Biochemist: The target is a bacterial HicA family toxin from a type II toxin-antitoxin system: MRIRNLIAQLEDAGFVLVRTRGDHRIYEYRDATDHHLIAEVTIAGHDPDNAPPYLIREVRDAIEAAGGTWED

The starting antibody Fv, numbered sequentially along each chain, is: VH: EVQLVQSGAEVKKPGESLKISCKGSGYTYDFYLIAWVRQMPGKGLEWMGMIVMKNLFERYSPSFQGQVTISADKSITTAYLQWSSLKASDTAMYYCARFERRDPPERIYWGQGTLVTVSS VL: DIVMTQTPLSSPVTLGQPASISCRSSQSLVSRLGNNYLSWLQQRPGQPPRLLIYKASNRASGVPDRFSGSGAGTDFTLKISRVEAEDVGVYYCMQIRQKPYTFGGGTKVEIK

Backbone model:
């Protein structure tokens, strides 16, 4: 699974890119009403790269914590 | 096997409070979403909201925001749907459902339903 | 909110004849990965709903092959190739593309 696919799934689940620190992109999912942070994940690497297994697990867990749909 | 068992039928009067439950068992992993679905007599299905059991994040459909409270007790794998003041229009069947989406084939597990009757 | 419009409201059929149910969404249900997040549910009389089809065309576990789903984007169809007595009930489409999830109004399938 490529990093671009992880990002597409994050965006489909309503995560927003809020910060970039070098090659680290920070995605957040916040409550629509009071804006408190519900889930967060940091994506290390570039869109064409293959995602390492730990990152795939972290993104899946964040999407499910936000109540979204994960795609294998 | 995954099972969702809901609390029994309720007969209430307008203005009374109520908390109904959905107890789960047989889960194969820690992540799951529990949704509440209303079906008014002779009507279709309506998504009310959901809770993620891992972090207790709750989210409501706009028409139910502020009308009900969804909560859970993770230690007994139980989700709740609660009214502070029932109305006659709350008379309906209420289902809980667990969405399992990690592996194909996708599954939805449904509770048996809780009939709530609100009348004078 | 995504509005789901289902037709017909009622579908009386003769045993062994096909049935076809249409669902239209007010917005595309296609994800960036190309998946169509449309499910079909069956509710037999007096029972909770049951998942029949997920991602527009995939049969859920234990669902007979006489049930098939098709369509993409905003237009979807559930077909029952030969209706059996056990198929009596109400069928709903449901979108899970975005929250809140929403249902079609239902189609009652009955034997005439």
């Amino acid at each position: 699974m490529r990093i671009r696919n992880l990002i597409a799934q994050l965006e489909d689940a309503g995560f927003v890119l809020v910060r970039t620190r070098g090659d680290h992109r920070i995605y957040e999912y916040r409550d629509a009403t009071d804006h408190h942070l519900i889930a967060e994940v940091t994506i290390a690497g570039h869109d064409p790269d293959n995602a390492p297994p730990y990152l795939i697990r972290e993104v899946r867990d964040a999407i499910e914590a936000a109540g979204g749909t994960w795609e294998d | 096997e995954v099972q969702l068992v809901q609390s029994g039928a309720e007969v209430k009067k307008p203005g009374e409070s109520l908390k109904i439950s959905c107890k789960g068992s047989g889960y194969t992993y820690d992540f799951y979403l529990i949704a509440w679905v209303r079906q008014m007599p002779g009507k279709g299905l309506e998504w009310m909201g959901m809770i993620v059991m891992k972090n207790l994040f709750e989210r409501y459909s706009p028409s139910f925001q502020g009308q009900v409270t969804i909560s859970a007790d993770k230690s007994i794998t139980t989700a709740y749907l609660q009214w502070s003041s029932l109305k006659a229009s709350d008379t309906a069947m209420y289902y809980c459902a667990r969405f399992e989406r990690r592996d194909p084939p996708e599954r939805i597990y449904w509770g048996q339903g809780t009939l709530v009757t609100v009348s004078s | 909110d995504i509005v789901m419009t289902q037709t017909p409201l009622s579908s009386p059929v003769t045993l062994g004849q096909p049935a076809s149910i249409s669902c239209r969404s007010s917005q595309s249900l296609v994800s960036r990965l190309g998946n169509n997040y449309l499910s079909w549910l069956q509710q037999r009389p007096g029972q909770p709903p049951r998942l029949l089809i997920y991602k527009a065309s995939n049969r859920a576990s234990g669902v007979p092959d006489r049930f098939s789903g098709s369509g993409a984007g905003t237009d979807f169809t559930l077909k029952i190739s030969r209706v059996e007595a056990e198929d009596v009930g109400v069928y709903y489409c449901m979108q899970i593309r975005q929250k809140p999830y929403t249902f079609g109004g239902g189609t009652k399938v009955e034997i005439k």

Structural biologist: All structures and binding effects here are computed predictions, not experimental measurements.

Biochemist: What happens with serine in place of heavy Asn55?

Structural biologist: It is predicted to be neutral, so the starting design stays. Neither version of this CDR-H2 position gives a reliable model of the complex, which leaves no contacts to compare.

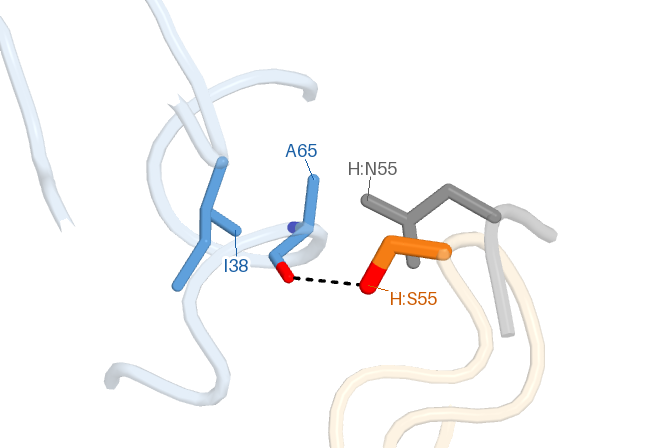
Serine (orange) in place of heavy Asn55 (gray), with target Ile38 and Ala65 (blue). Only one of the repeated predictions is pictured each time, with dashes for its possible hydrogen bonds; some don't hold up in repeat predictions, and the text doesn't count them.

Biochemist: And aspartate in place of heavy Val52?

Structural biologist: The calculation disfavors it. A small hydrophobic side chain in CDR-H2 becomes a charged one, but with the binding geometry uncertain before and after, I cannot point to a cause.

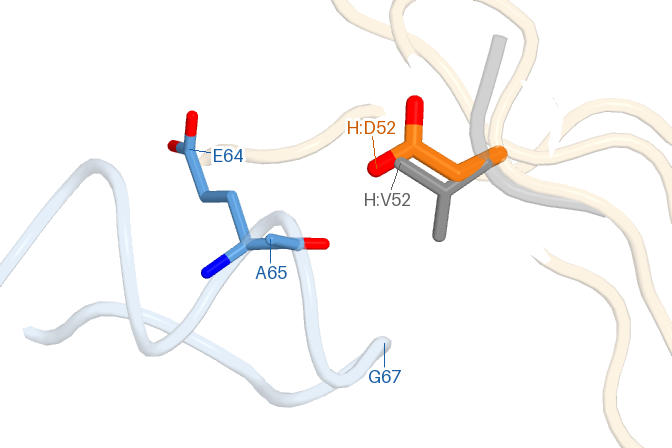
Aspartate in place of heavy Val52, with target Glu64, Ala65 and Gly67.

Biochemist: What about threonine in place of heavy Asn55, with asparagine in place of light Ser31?

Structural biologist: That mutant comes out behind the start in the prediction. Both positions, in CDR-H2 and CDR-L1, stay polar. There is still no dependable placement on the target, and neither change can be singled out.

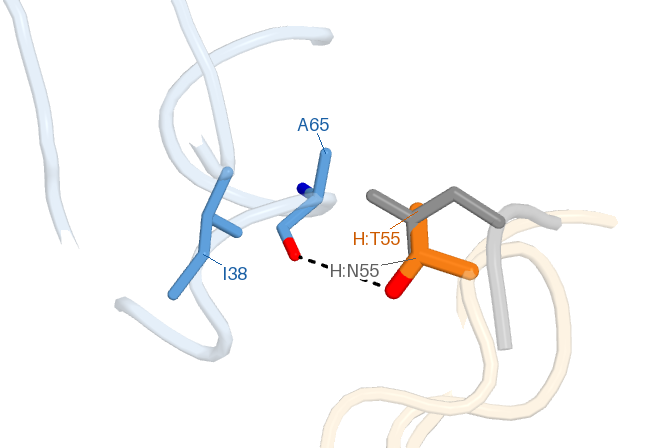
Threonine in place of heavy Asn55, with target Ile38 and Ala65.

Biochemist: Suppose we put aspartate in place of light Ser31 and tyrosine in place of light Asn35.

Structural biologist: The pair is computed to be unfavorable. CDR-L1 gains a negative charge and a bulky ring, but the complex is too uncertain to show which matters.

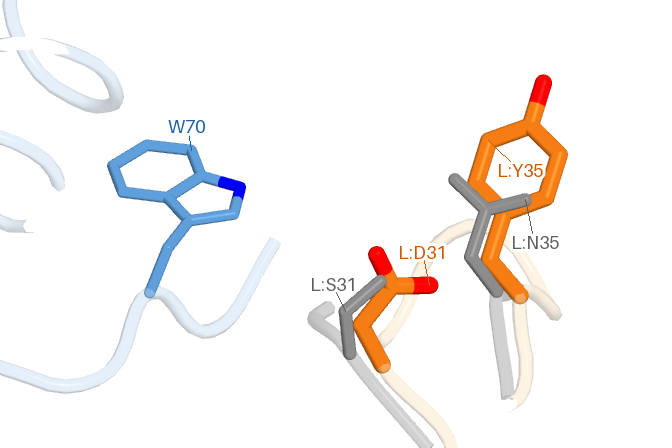
Aspartate in place of light Ser31 and tyrosine in place of light Asn35, with target Trp70 and the old binder overlaid on the new pose.

Biochemist: How does methionine fare in place of heavy Asn55?

Structural biologist: It is predicted to be deleterious, so the start remains the best design so far. A short amide gives way to a longer, nonpolar side chain, again without trustworthy contacts to explain the result.

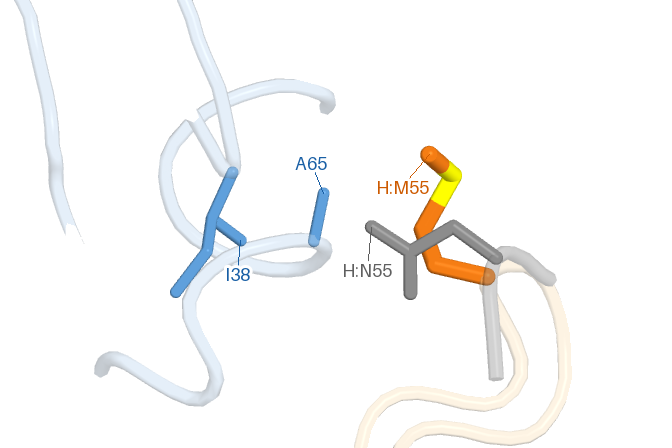
Methionine in place of heavy Asn55, with target Ile38 and Ala65.

Biochemist: And serine in place of heavy Phe31?

Structural biologist: That mutant is predicted to bind far more tightly and becomes the best design so far. The previously uncertain complex now takes a defined shape, in which this CDR-H1 serine rests against target Glu64 and hydrogen-bonds to it. A small hydroxyl plausibly suits that carboxylate better than a large phenyl ring, which cannot offer the same bond.

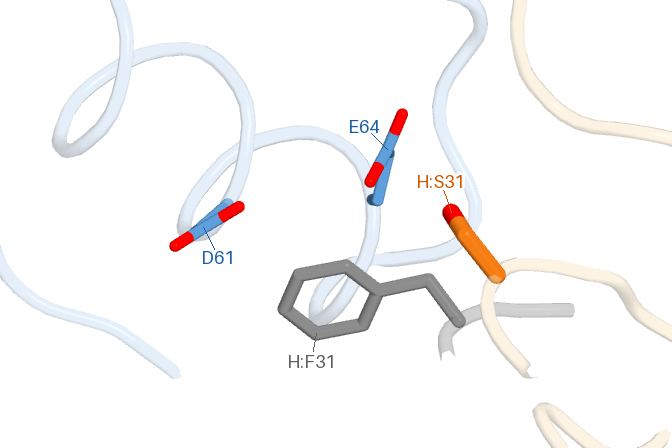
Serine in place of heavy Phe31, with target Asp61 and Glu64.

Biochemist: On that background, what does valine do in place of heavy Phe57?

Structural biologist: It is strongly disfavored by the calculation. The CDR-H2 phenylalanine lies against a hydrophobic patch formed by target Tyr29, Ile38 and Ala66. With valine, the antibody can no longer be placed reliably, perhaps because the side chain is too short to cover that patch.

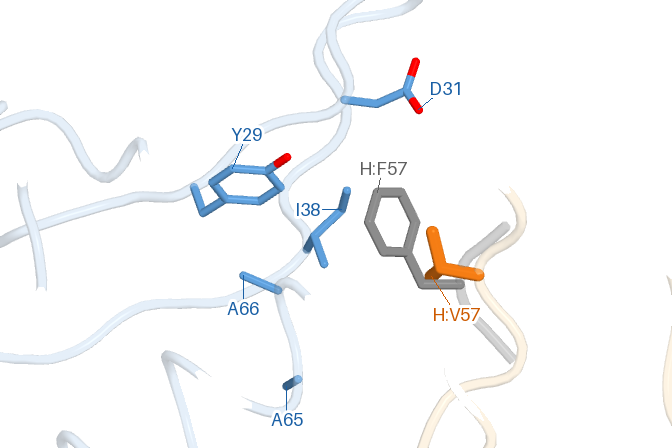
Valine in place of heavy Phe57, with target Tyr29, Ile38 and Ala66.

Biochemist: What about leucine in place of heavy Arg101, together with threonine in place of light Ser31?

Structural biologist: The pair comes out ahead in the prediction, and both changes are carried forward. In CDR-H3, the arginine touches target Glu64 and Thr69, and hydrogen-bonds to Thr69 and the backbone of Gly67 and Gly68. Leucine gives up those bonds and sits against target Glu64 and Gly67, while the main-chain hydrogen bond to target Trp70 survives. In CDR-L1, threonine keeps serine's hydrogen bond to target Glu71 and adds packing against it. A closer nonpolar fit may be the benefit, but the credit cannot be divided between the two changes.

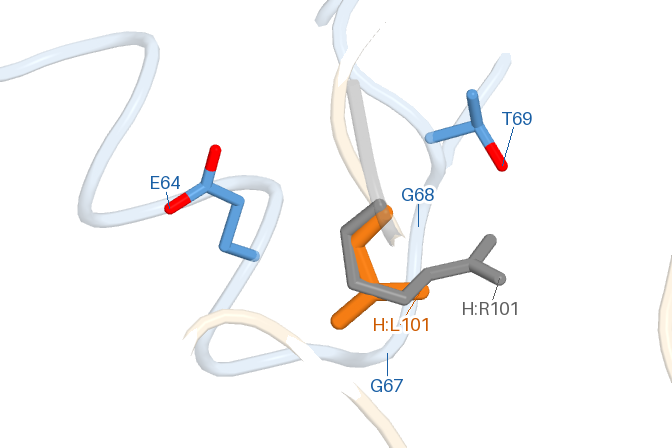
Leucine in place of heavy Arg101, with target Glu64, Gly67, Gly68 and Thr69.

Biochemist: And tyrosine in place of light Arg32?

Structural biologist: That mutant is predicted to bind more weakly. The CDR-L1 arginine forms salt bridges with Glu11 and Asp12 on a target helix, lies along Ala8 and Glu11, and hydrogen-bonds to the Ala8 backbone. Tyrosine contacts target Asn5 and Ala8 and keeps a bond from its own backbone to Asp12, but the salt bridges vanish, and light Leu33 loses contact with target Gln9. The ring apparently cannot make up for the lost charge pairing.

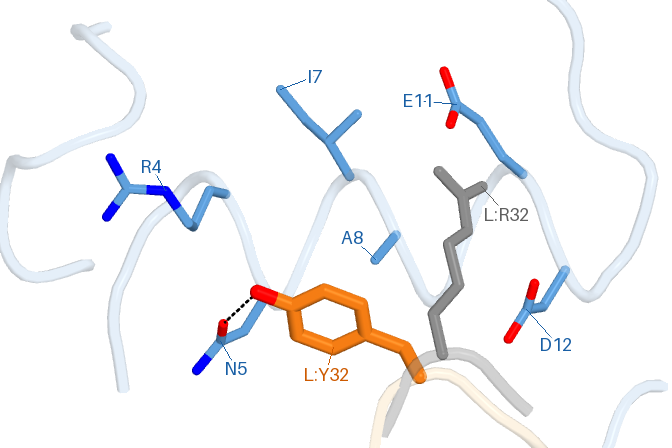
Tyrosine in place of light Arg32, with target Asn5, Ala8, Glu11 and Asp12.

Biochemist: What does aspartate do in place of heavy Asn55?

Structural biologist: It is computed to be highly unfavorable. In the best design so far, the asparagine touches target Ala65 and hydrogen-bonds to its backbone, whereas aspartate leaves the complex poorly defined. The two are similar in size, but if the amide donates its bond to a backbone carbonyl, a carboxylate would lose that bond and face a repulsive oxygen.

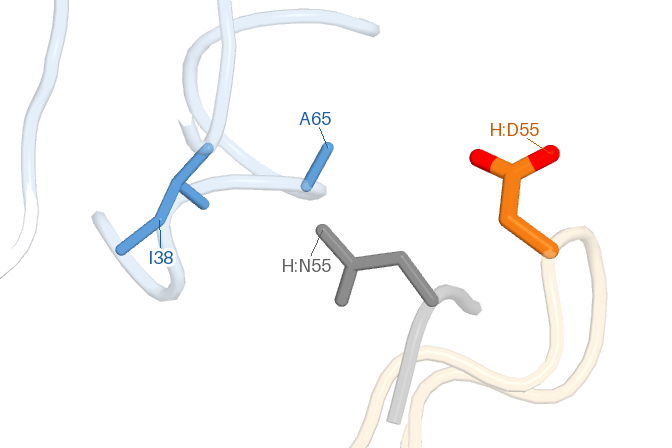
Aspartate in place of heavy Asn55, with target Ile38 and Ala65.

Biochemist: How about leucine in place of heavy Val52, plus histidine in place of light Leu33?

Structural biologist: They come out far behind in the prediction. The valine only grazes the target from Glu64 to Gly67, and light Leu33 rests on target Gln9 and Glu71. The mutant has no reliable binding geometry. Crowding in CDR-H2, disturbed packing in CDR-L1, or both could be responsible.

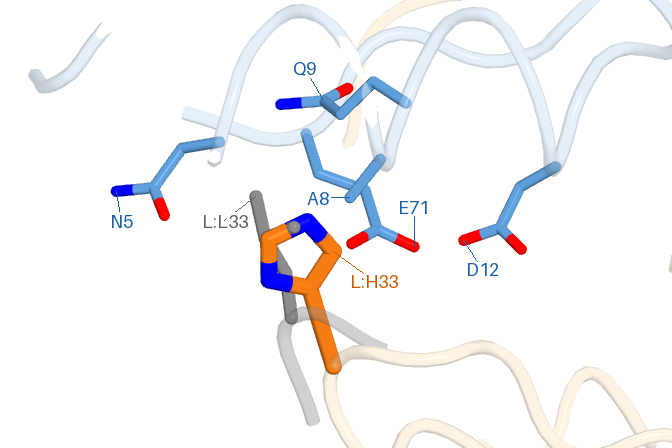
Histidine in place of light Leu33, with target Gln9, Asp12 and Glu71.

Biochemist: And glutamate in place of heavy Val52?

Structural biologist: It is predicted to be severely deleterious. Valine makes only glancing contact, yet with glutamate the model finds no convincing arrangement. Since aspartate is also disfavored here, I suspect that a negative charge fits badly so near target Glu64 and the adjoining backbone.

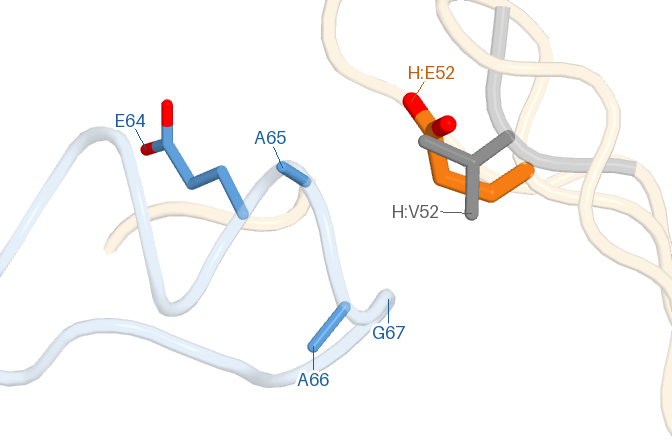
Glutamate in place of heavy Val52, with target Glu64, Ala65, Ala66 and Gly67.

Biochemist: What about glutamate in place of light Arg32 and lysine in place of light Leu33?

Structural biologist: That mutant is predicted to bind much more weakly. The salt bridges to target Glu11 and Asp12 are gone, and the glutamate merely brushes Ala8. Lysine keeps leucine's contact with target Glu71 but trades Gln9 for Asp72, hydrogen-bonding to its backbone. Charge reversal beside an acidic helix is a likely problem, although this mutant does not isolate it.

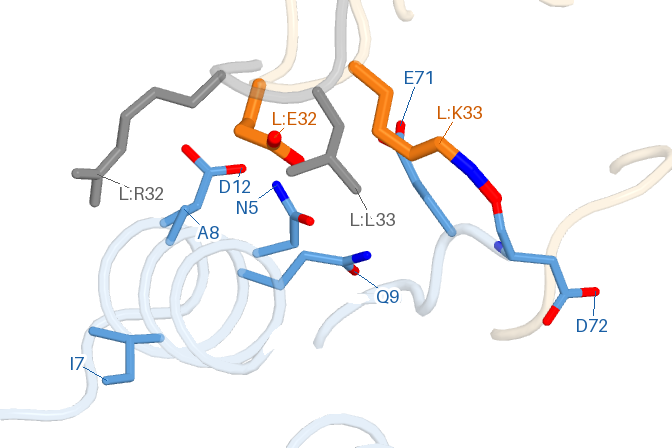
Glutamate in place of light Arg32 and lysine in place of light Leu33, with target Ala8, Gln9, Asp12, Glu71 and Asp72.

Biochemist: How does leucine fare in place of heavy Glu106?

Structural biologist: It is favored by the calculation and joins the best design so far. The CDR-H3 glutamate has no consistent partner on the target, and leucine only just reaches target Thr69, so direct contact explains little. However, heavy Asp103 gains a main-chain hydrogen bond with target Asp72. The change may help the loop settle, or ease repulsion from an acidic surface.

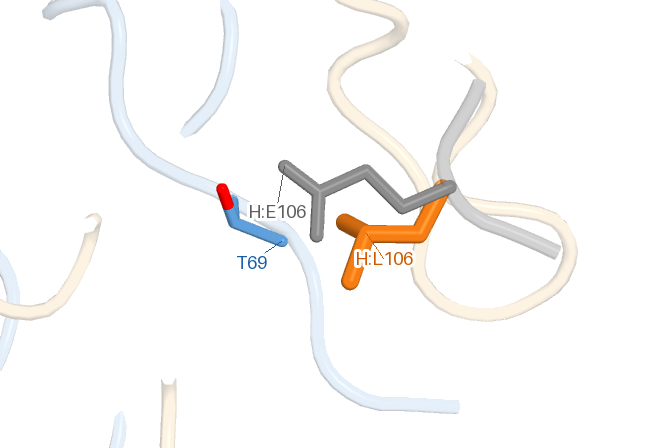
Leucine in place of heavy Glu106, with target Thr69.

Biochemist: And tryptophan in place of heavy Asn55?

Structural biologist: It is computed to be very unfavorable. Tryptophan leans on target Ala65 but loses asparagine's hydrogen bond to that backbone, and heavy Phe57 loses contact with target Tyr29 and Ala66. A new hydrogen bond between light Tyr37 and target Glu71 does not compensate. The large ring probably disturbs how CDR-H2 sits.

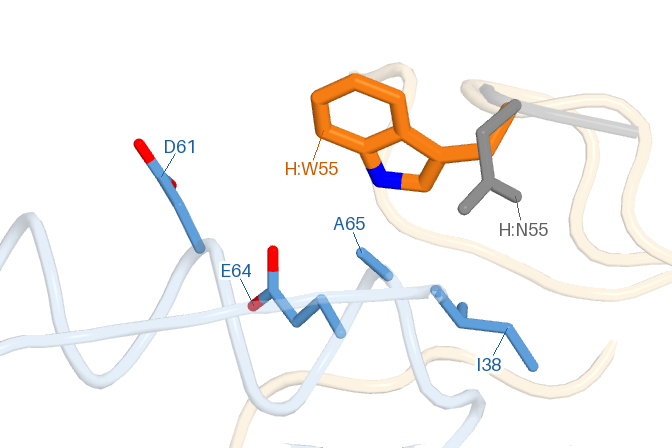
Tryptophan in place of heavy Asn55, with target Ile38, Glu64 and Ala65.

Biochemist: Which design is best overall?

Structural biologist: The one with serine in place of heavy Phe31, leucine in place of both heavy Arg101 and heavy Glu106, and threonine in place of light Ser31. It comes out far ahead of the start in the prediction, with a confidently modelled interface. Its sequence is: VH: EVQLVQSGAEVKKPGESLKISCKGSGYTYDSYLIAWVRQMPGKGLEWMGMIVMKNLFERYSPSFQGQVTISADKSITTAYLQWSSLKASDTAMYYCARFELRDPPLRIYWGQGTLVTVSS VL: DIVMTQTPLSSPVTLGQPASISCRSSQSLVTRLGNNYLSWLQQRPGQPPRLLIYKASNRASGVPDRFSGSGAGTDFTLKISRVEAEDVGVYYCMQIRQKPYTFGGGTKVEIK

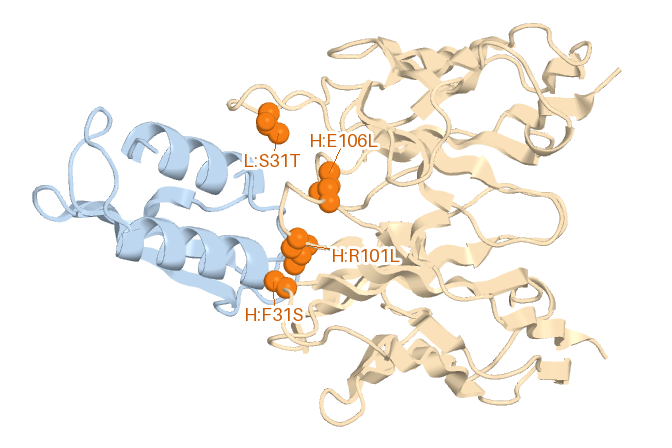
The whole final complex, with the target pale blue, the binder pale orange and side chains that differ from the start as orange spheres.

Biochemist: So what does this target want from a binder?

Structural biologist: The predictions favor positive charges and hydrogen-bond donors facing its acidic residues. Light Arg32 pairs with target Glu11 and Asp12. Light Arg97 pairs with target Asp12 and heavy Arg102 with target Glu64, though no mutant probes those two. Small hydroxyl side chains, heavy Ser31 and light Thr31, bond to target Glu64 and Glu71 respectively, with light Leu33, Asn35 and Tyr37 also gathered around Glu71.

In CDR-H2, they favor aromatic heavy Phe57 on the hydrophobic patch, compact, uncharged heavy Val52, and a small neutral donor like heavy Asn55 beside the target Ala65 backbone. In CDR-H3, the favored loop carries heavy Leu101 and Leu106 and makes main-chain bonds with target Trp70 and Asp72.

They argue against a bulky ring at heavy 31, a small replacement at heavy 57, acids at heavy 52 or 55, large side chains at heavy 55, and losing the positive charge at light 32.